How does a small protein grip a surface where oily side chains lie among polar amides? This site, on organic hydroperoxide resistance protein-like 2 from Staphylococcus epidermidis, mixes both across its helices and a nearby loop. Covering nonpolar groups is favourable, but taking water away from amides has a cost.

The target: MTNSIYSTTMISNGGRDGRVFSPDNTFVQSLATPKEMGGQGGNDTNPEQLFAAGYSACFNSALSLILSQNKISDANPEVEITIELLKDDTDNGFKLGADIKVTLENMSQQDAEKFVEQAHQFCPYSKATRGNIDVQLDVTAQ

The starting design, a 71-residue helical minibinder: QSVEDMTDAELRREIRRLERRIEVVIQQLQAAREEGADPREIARLFKELWKLEFQLMQLREELAERRARAQ

In silico complex, binder last:
């Protein structure tokens, strides 16, 4: 792609009971079906958890940039993203849902909501999912 | 000057300025990576790029909102 500013590659073997890894093996994660889905569970990850991890980190990065641009250094943002595996009524398959909970300190509720909405507009994960999955935002100023 | 106080002409002019600046930063970033530059310089260029992209988004959203209100 001519507009690429960063690329990274992951390789998957064995699906939900295998592993994902980078070509140079600097990132390696084992996958297992969670007990809630009839698997063995344990400390291994799954595709929904990996999506939630990437999204929460990316959203927090976008939010942190916005706070920095507004000269705010004491908001201590915390981003919690819950990913749900949902039935997709349009084709009887599956789709994702996302609940995004953000806590910000040392500001009004109104300001917190403004910054989080800006982050949701700016974040690449939010842009990739917009119009495709249901995303709920819950913002709390402390 | 806040975005809300800018005229449409000022918004379009600033948008073009940011677009040109972003293009330059992308080229600088690509060159720095190919040359194996100091990771701190690469990080600085990425931070500058994200800041410019956010500013550009704000200006484009304001112009689009004004167009919607005029209808």

Every structure and every effect on binding here is computed, not measured. Each round mutates the best design so far, called the parent.

Round 1. The starting design has no reliable placement on the target, so its contacts are unknown. How would L29M/F46V/F54V, spanning its first and second helices, change the interaction?

Result: It is predicted to weaken it, and the parent stays. The placement remains uncertain, so contacts cannot explain the loss, though shrinking the phenylalanines may remove useful nonpolar surface.

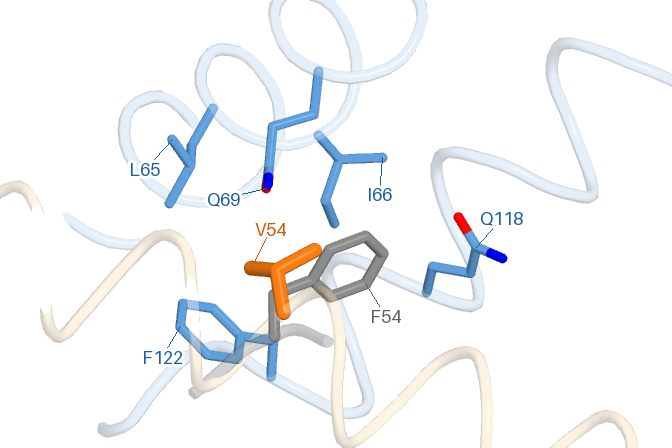
F54V, with the old side chain gray, the new one orange, and target residues including Ile66 and Phe122 blue. These views use one predicted model apiece and draw its polar contacts as dashes; the text counts only contacts that most of the models share.

Round 2. Binder Gln30 and Arg33 in the first helix and Gln58 in the second likewise have no assignable partners. Is Q30L/R33Q/Q58L an upgrade?

Result: Yes, a predicted upgrade, and the new parent. The binder now settles into place: Leu30 rests on target Asn3, Gln33 hydrogen-bonds to the backbone of target Ile5, and Leu58 grazes target Gln118. Securing the loop may be what helps, but no single mutation can take the credit.

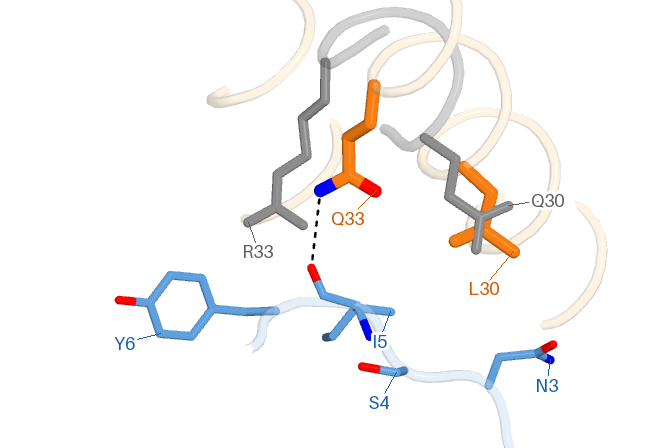
R33Q and Q30L beside target Asn3, Ser4, Ile5 and Tyr6.

Round 3. In the binder's second helix, Pro39 has no lasting contact, Trp50 lies against target Phe122 and Pro124, and Glu53 also meets Phe122. Should P39H/W50M/E53A bind worse than the parent?

Result: No, it should bind about the same, and it is not kept. Met50 brushes target Ile5, Leu65 and Phe122, Ala53 still meets Phe122, and binder Leu30 shifts from Asn3 to Ile5. The large tryptophan ring seems dispensable in this combination.

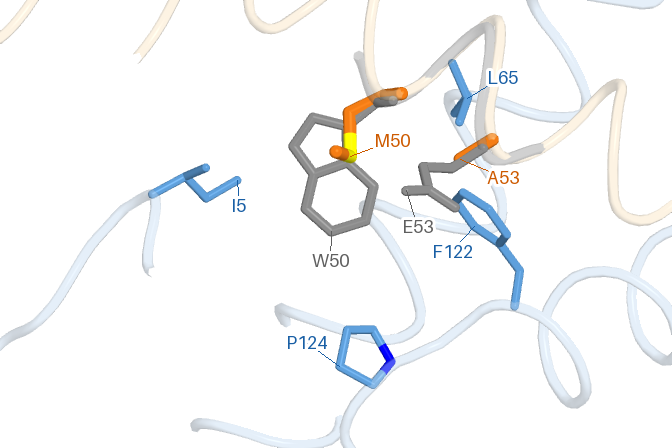
W50M and E53A with target Ile5, Leu65, Phe122 and Pro124.

Round 4. Binder Leu30 touches target Asn3, while Trp50 and Glu53 share target Phe122. Suppose L30Y/W50Y/E53A were present: would this be a poorer binder?

Result: Yes, a poorer one by prediction, so the parent stands. The complex loses its defined arrangement, leaving no contacts to show which mutation is responsible.

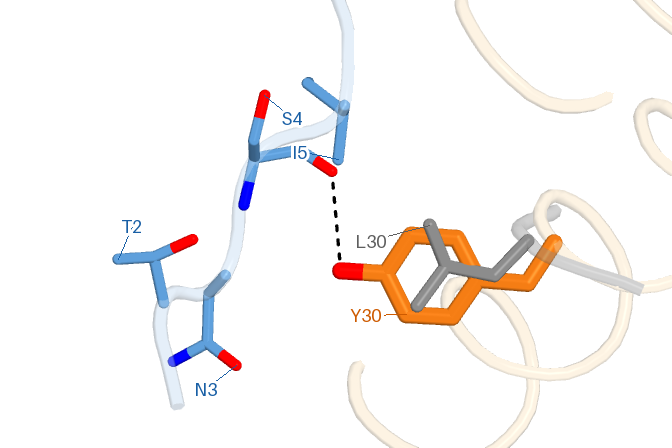
L30Y near target Thr2, Asn3, Ser4 and Ile5.

Round 5. Glu61, further along the binder's second helix, only skims target Gln121. What would you predict E61N does to complex formation?

Result: Complex formation is predicted to be slightly favoured, and E61N joins the parent. Asn61 hydrogen-bonds to Gln121, so a short, neutral amide seems to suit this spot better than a longer carboxylate.

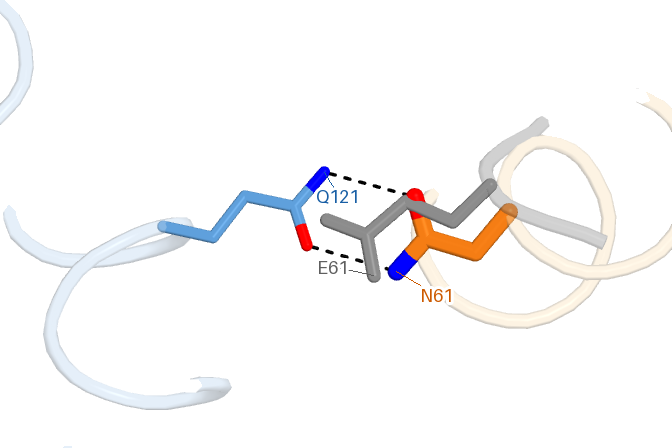
E61N beside target Gln121.

Round 6. Phe54, in the binder's second helix, nestles among target Ile66, Gln69, Gln118 and Phe122. Is F54M likely to hurt the interaction?

Result: Yes, it is expected to hurt, and Phe54 stays. Met54 reaches target Leu65 but lets go of Gln118. Binder Leu58 moves onto Gln118, and Lys51 trades its packing against target Gln69 for a backbone hydrogen bond. A flexible chain probably fills this space less well than a flat ring.

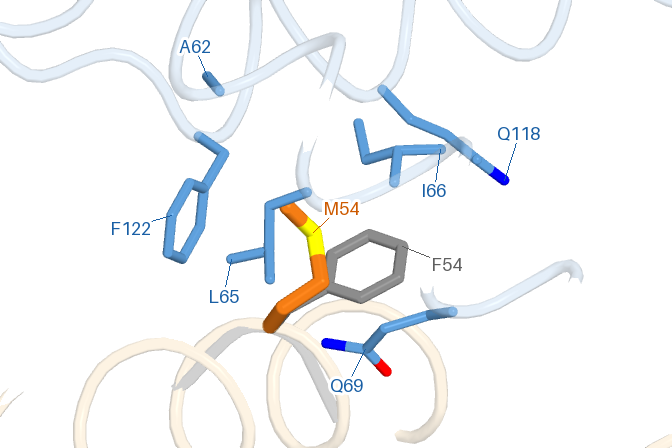
F54M among target Leu65, Ile66, Gln69, Gln118 and Phe122.

Round 7. Binder Asn61 hydrogen-bonds to target Gln121. How would N61Q, which lengthens the side chain by one carbon, change the interaction?

Result: No real change is predicted, and Asn61 remains. Gln61 makes only glancing contact with Gln121, while binder Leu58 settles against target Gln118, perhaps offsetting the lost bond.

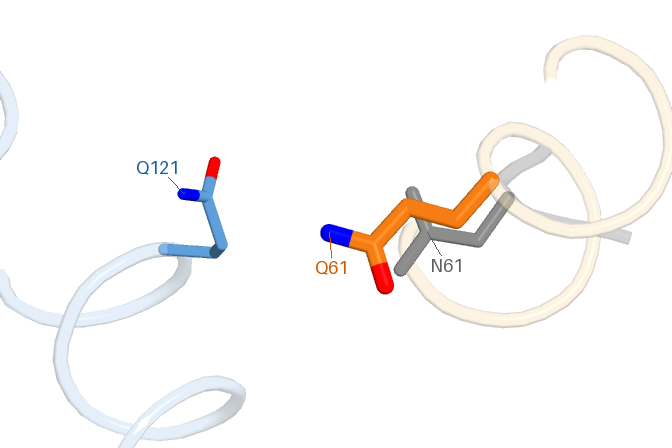
N61Q beside target Gln121.

Round 8. The ring of binder Phe54 contacts target Ile66, Gln69, Gln118 and Phe122. Is F54Y an upgrade?

Result: Yes, a slight predicted upgrade, and it is carried forward. Tyr54 keeps those contacts and hydrogen-bonds to target Asn70 and Gln118, although binder Trp50 loses target Pro124. Tyrosine plausibly matches this mixed patch, its ring covering the nonpolar part while its hydroxyl stands in for water at the amides.

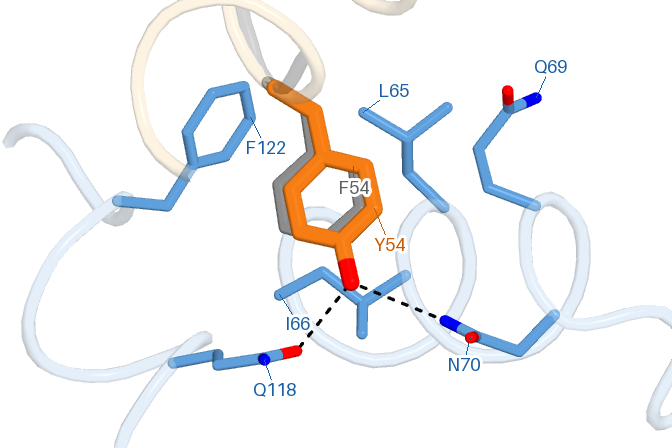
F54Y among target Ile66, Gln69, Asn70, Gln118 and Phe122.

Round 9. Binder Lys51, one helical turn from Tyr54, leans on target Gln69. Should the charge reversal K51E bind worse than the parent?

Result: No, modelled binding is about the same, and Lys51 stays. Glu51 keeps the contact, and both it and binder Gln55 hydrogen-bond to Gln69. A neutral amide can partner either charge, and the new bonds may merely replace bonds to water.

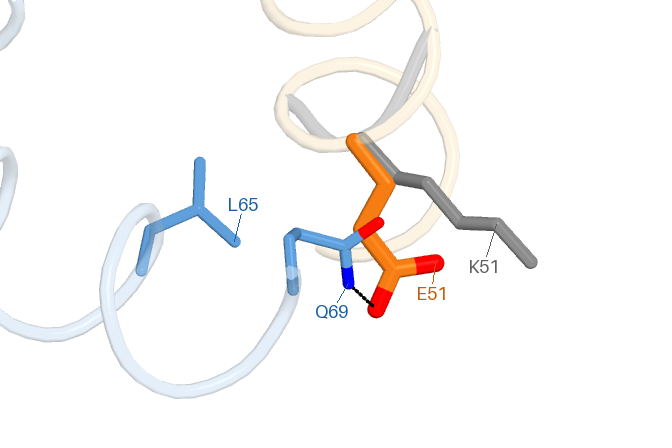
K51E with target Leu65 and Gln69.

Round 10. Binder Gln33 hydrogen-bonds to the backbone of target Ile5. Suppose Q33V were present: would the design bind more poorly?

Result: Yes, it is predicted to, and the mutation is dropped. Val33 makes no lasting contact, and binder Leu30 replaces Ile26 against target Asn3. The likely cause is that valine's side chain has no polar group to offer the backbone.

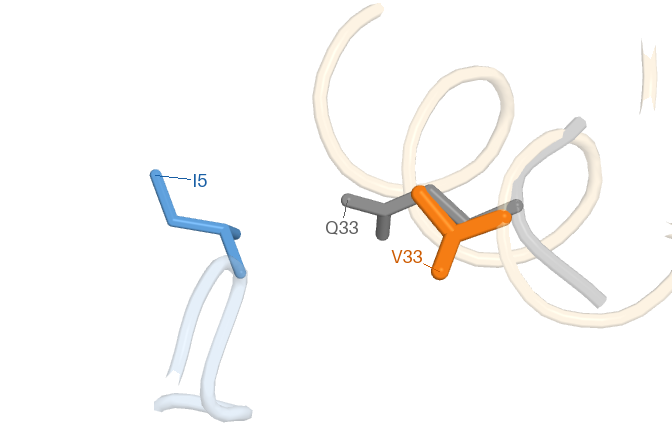
Q33V near target Ile5.

Round 11. Glu14, in the binder's first helix, has no regular partner, Tyr54 bonds to target Asn70 and Gln118, and Asn61 bonds to target Gln121. What do you expect E14R/Y54F/N61V to do to complex formation?

Result: It is predicted to be strongly disfavoured, and the parent is unchanged. Arg14 finds no partner, while Phe54 and Val61 touch the target without those hydrogen bonds. Binder Met57 also loses Gln118 and Gln121. Giving up neighbouring polar contacts together may loosen the helix, though the mutations' shares cannot be separated.

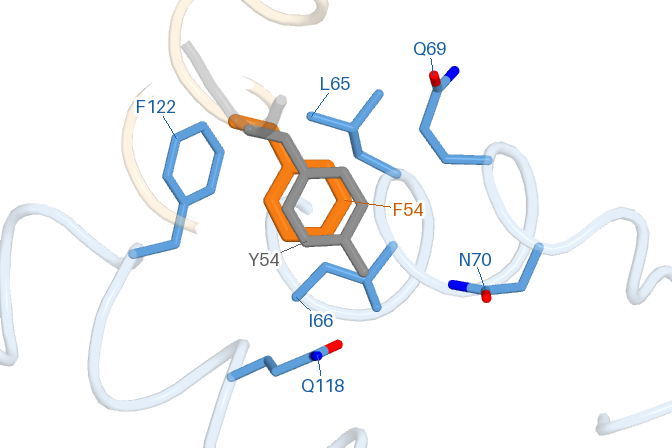
Y54F among target Leu65, Ile66, Gln69, Asn70, Gln118 and Phe122.

Round 12. Return to binder Gln33 and its bond to the backbone of target Ile5. Is Q33I likely to hurt?

Result: Yes, the computed interaction suffers, so Gln33 is retained. Ile33 only brushes Ile5, and new contact between binder Leu49 and Ile5 does not compensate. As with valine, the missing hydrogen bond is the probable reason.

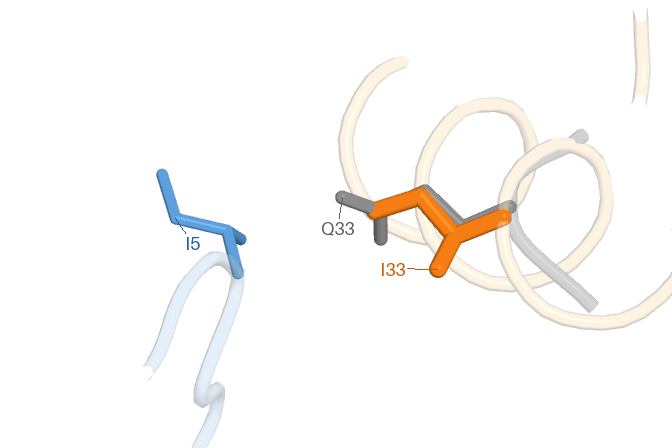
Q33I near target Ile5.

Round 13. Binder Asn61 offers an amide to target Gln121. How would N61T, which offers a hydroxyl, change the interaction?

Result: It is predicted to weaken it, and Asn61 stays. Thr61 still hydrogen-bonds to Gln121, so the contacts do not explain the loss. Its branched side chain may sit less comfortably in the helix.

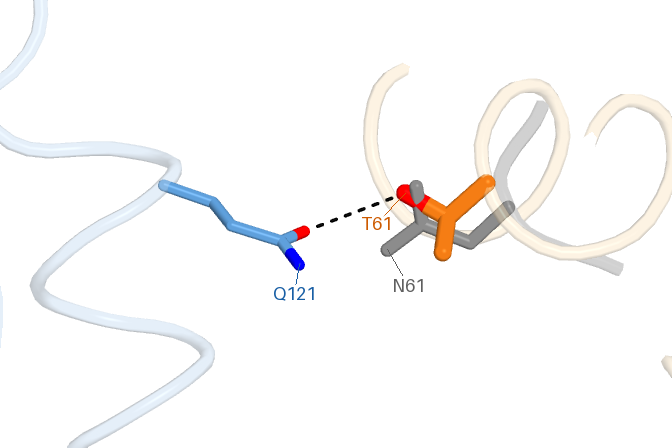
N61T beside target Gln121.

Round 14. In the present parent, Leu30 lightly touches target Asn3 and Ser4. Is L30Y by itself an upgrade?

Result: No, more of a predicted sidegrade, and it is not adopted. Tyr30 lies against target Ser4 and Ile5 and hydrogen-bonds to the Ser4 backbone, while binder Ile26 loses Asn3. Gains and losses along the loop may cancel.

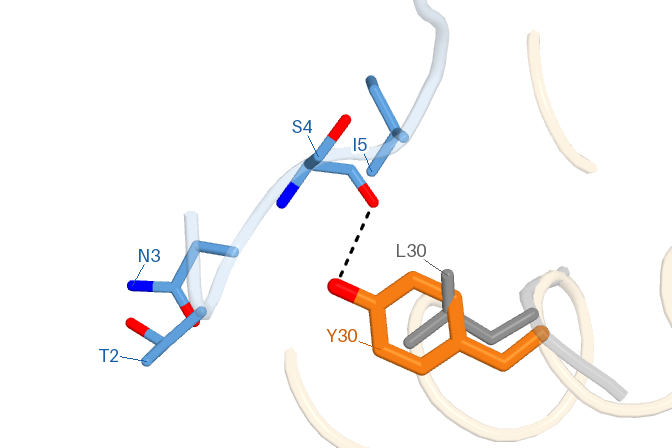
L30Y alongside target Thr2, Asn3, Ser4 and Ile5.

Round 15. Glu10 and Glu14, in the binder's first helix, make no persistent contact, and Trp50 rests on target Phe122. Should E10Q/E14R/W50M bind worse than the parent?

Result: No, it is predicted to bind better, and all three mutations are kept. Met50 now lies against target Leu65 and binder Leu30 against target Asn3, while Gln10 and Arg14 remain without partners. Flexible methionine may fit beside the leucine, or the reduced negative charge may help indirectly. Neither effect is isolated, and W50M brings no net gain with its companions in round 3.

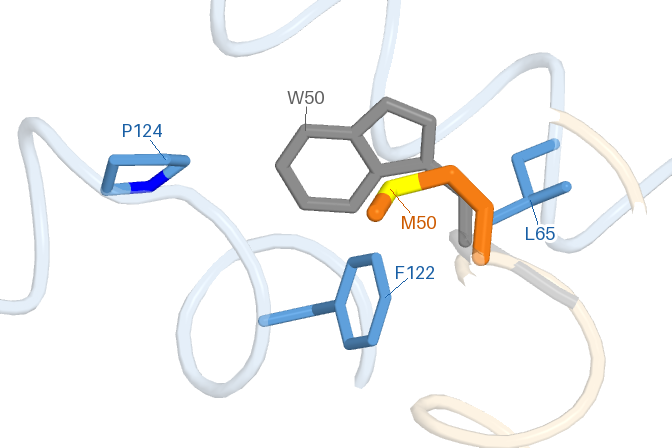
W50M with target Leu65, Phe122 and Pro124.

Round 16. Binder Glu53 sits against target Phe122. Suppose E53I were present: would this become a poorer binder?

Result: Yes, a poorer one as modelled, and Glu53 remains. Ile53 still meets Phe122, but binder Tyr54 loses that ring. Binder Ile26 and Leu30 also leave target Asn3, which bonds to binder Gln27 instead. Branched isoleucine may nudge its neighbours out of position.

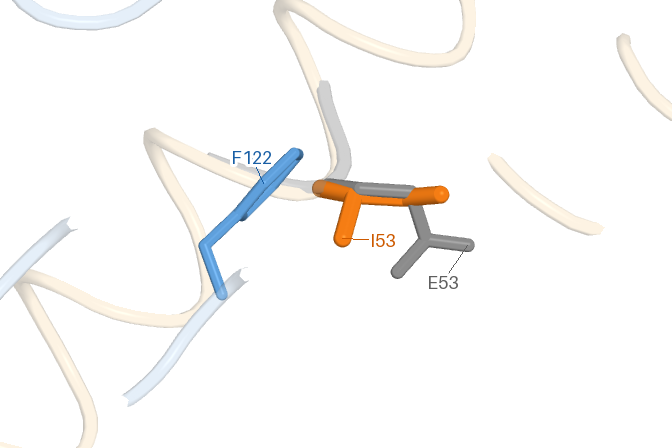
E53I beside target Phe122.

Round 17. Arg40, early in the binder's second helix, has no stable contact with the target. What is your prediction for R40A?

Result: Complex formation is predicted to be unaffected, and the parent stays. Ala40 has no partner either, which probably explains the indifference, although binder Glu23 and Ile26 now reach target Met1.

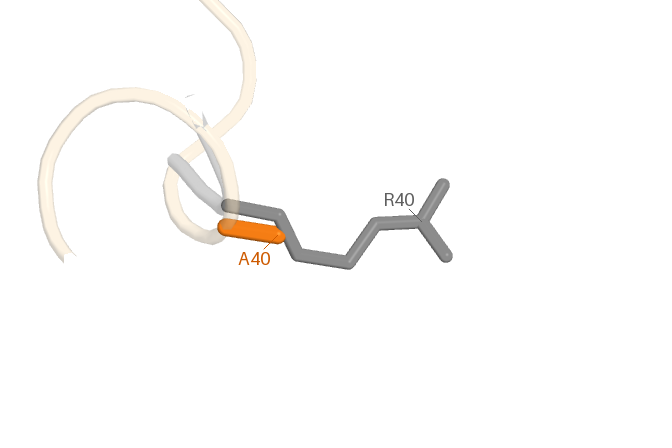
R40A, with no target residue close enough to be drawn.

Round 18. Binder Tyr54 lies against target Ile66, Gln69, Gln118 and Phe122 and bonds to Asn70 and Gln118. Is Y54F alone likely to hurt the interaction?

Result: Yes, it is expected to hurt, and Tyr54 is kept. Phe54 preserves the ring contacts but loses the hydrogen bonds, and binder Ile26 slips off target Asn3. Together with round 8, this suggests that the hydroxyl itself contributes.

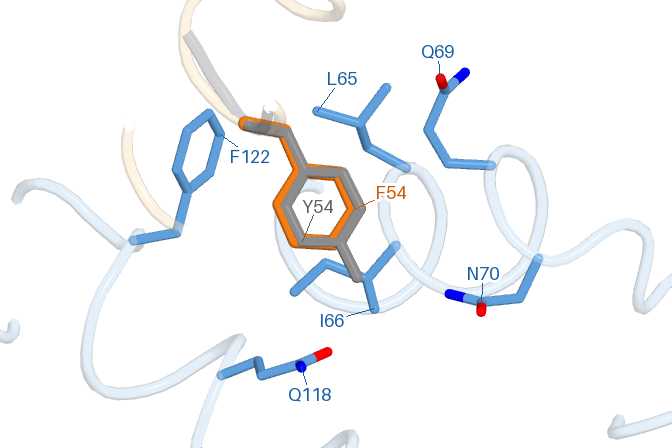
Y54F with target Ile66, Gln69, Asn70, Gln118 and Phe122.

The best design overall is the parent from round 15, carrying E10Q/E14R/Q30L/R33Q/W50M/F54Y/Q58L/E61N. It is predicted to bind far better than the start, though its modelled interface is only moderately certain.

Its sequence: QSVEDMTDAQLRRRIRRLERRIEVVIQQLLAAQEEGADPREIARLFKELMKLEYQLMLLRNELAERRARAQ

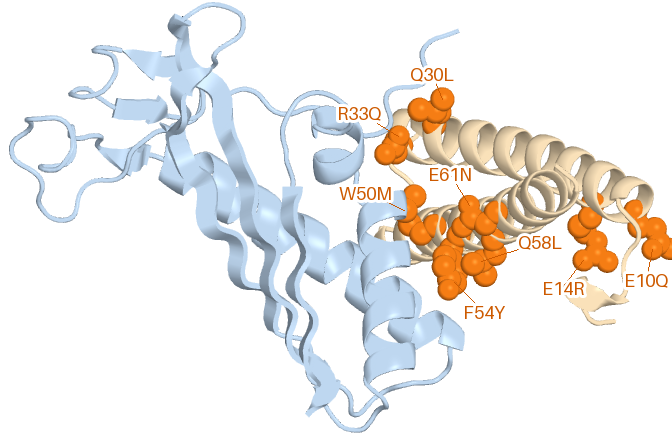
The final complex, with the target pale blue, the binder pale orange, and side chains that differ from the start as orange spheres.

What, then, does this target want? At its helices, the predictions favour tyrosine at binder position 54, with the ring against target Ile66, Gln69, Gln118 and Phe122 and the hydroxyl bonded to Asn70 and Gln118. Around it, binder Met50 meets target Leu65, Glu53 meets Phe122, and Met57 spans Gln118, Gln121 and Phe122. Binder position 61 does best with a neutral amide facing target Gln121, asparagine or about equally glutamine.

At the loop, the predictions favour glutamine at binder position 33 for the backbone of target Ile5, with nonpolar binder Ile26, Leu29, Leu30 and Phe46 covering target Asn3 and Ile5. Binder positions 30, 40 and 51 tolerate the single mutations tried, but extra hydrogen bonds from 30 or 51 bring no predicted gain. The predictions argue against losing the ring or hydroxyl at 54, and against valine or isoleucine at 33, isoleucine at 53 and threonine at 61.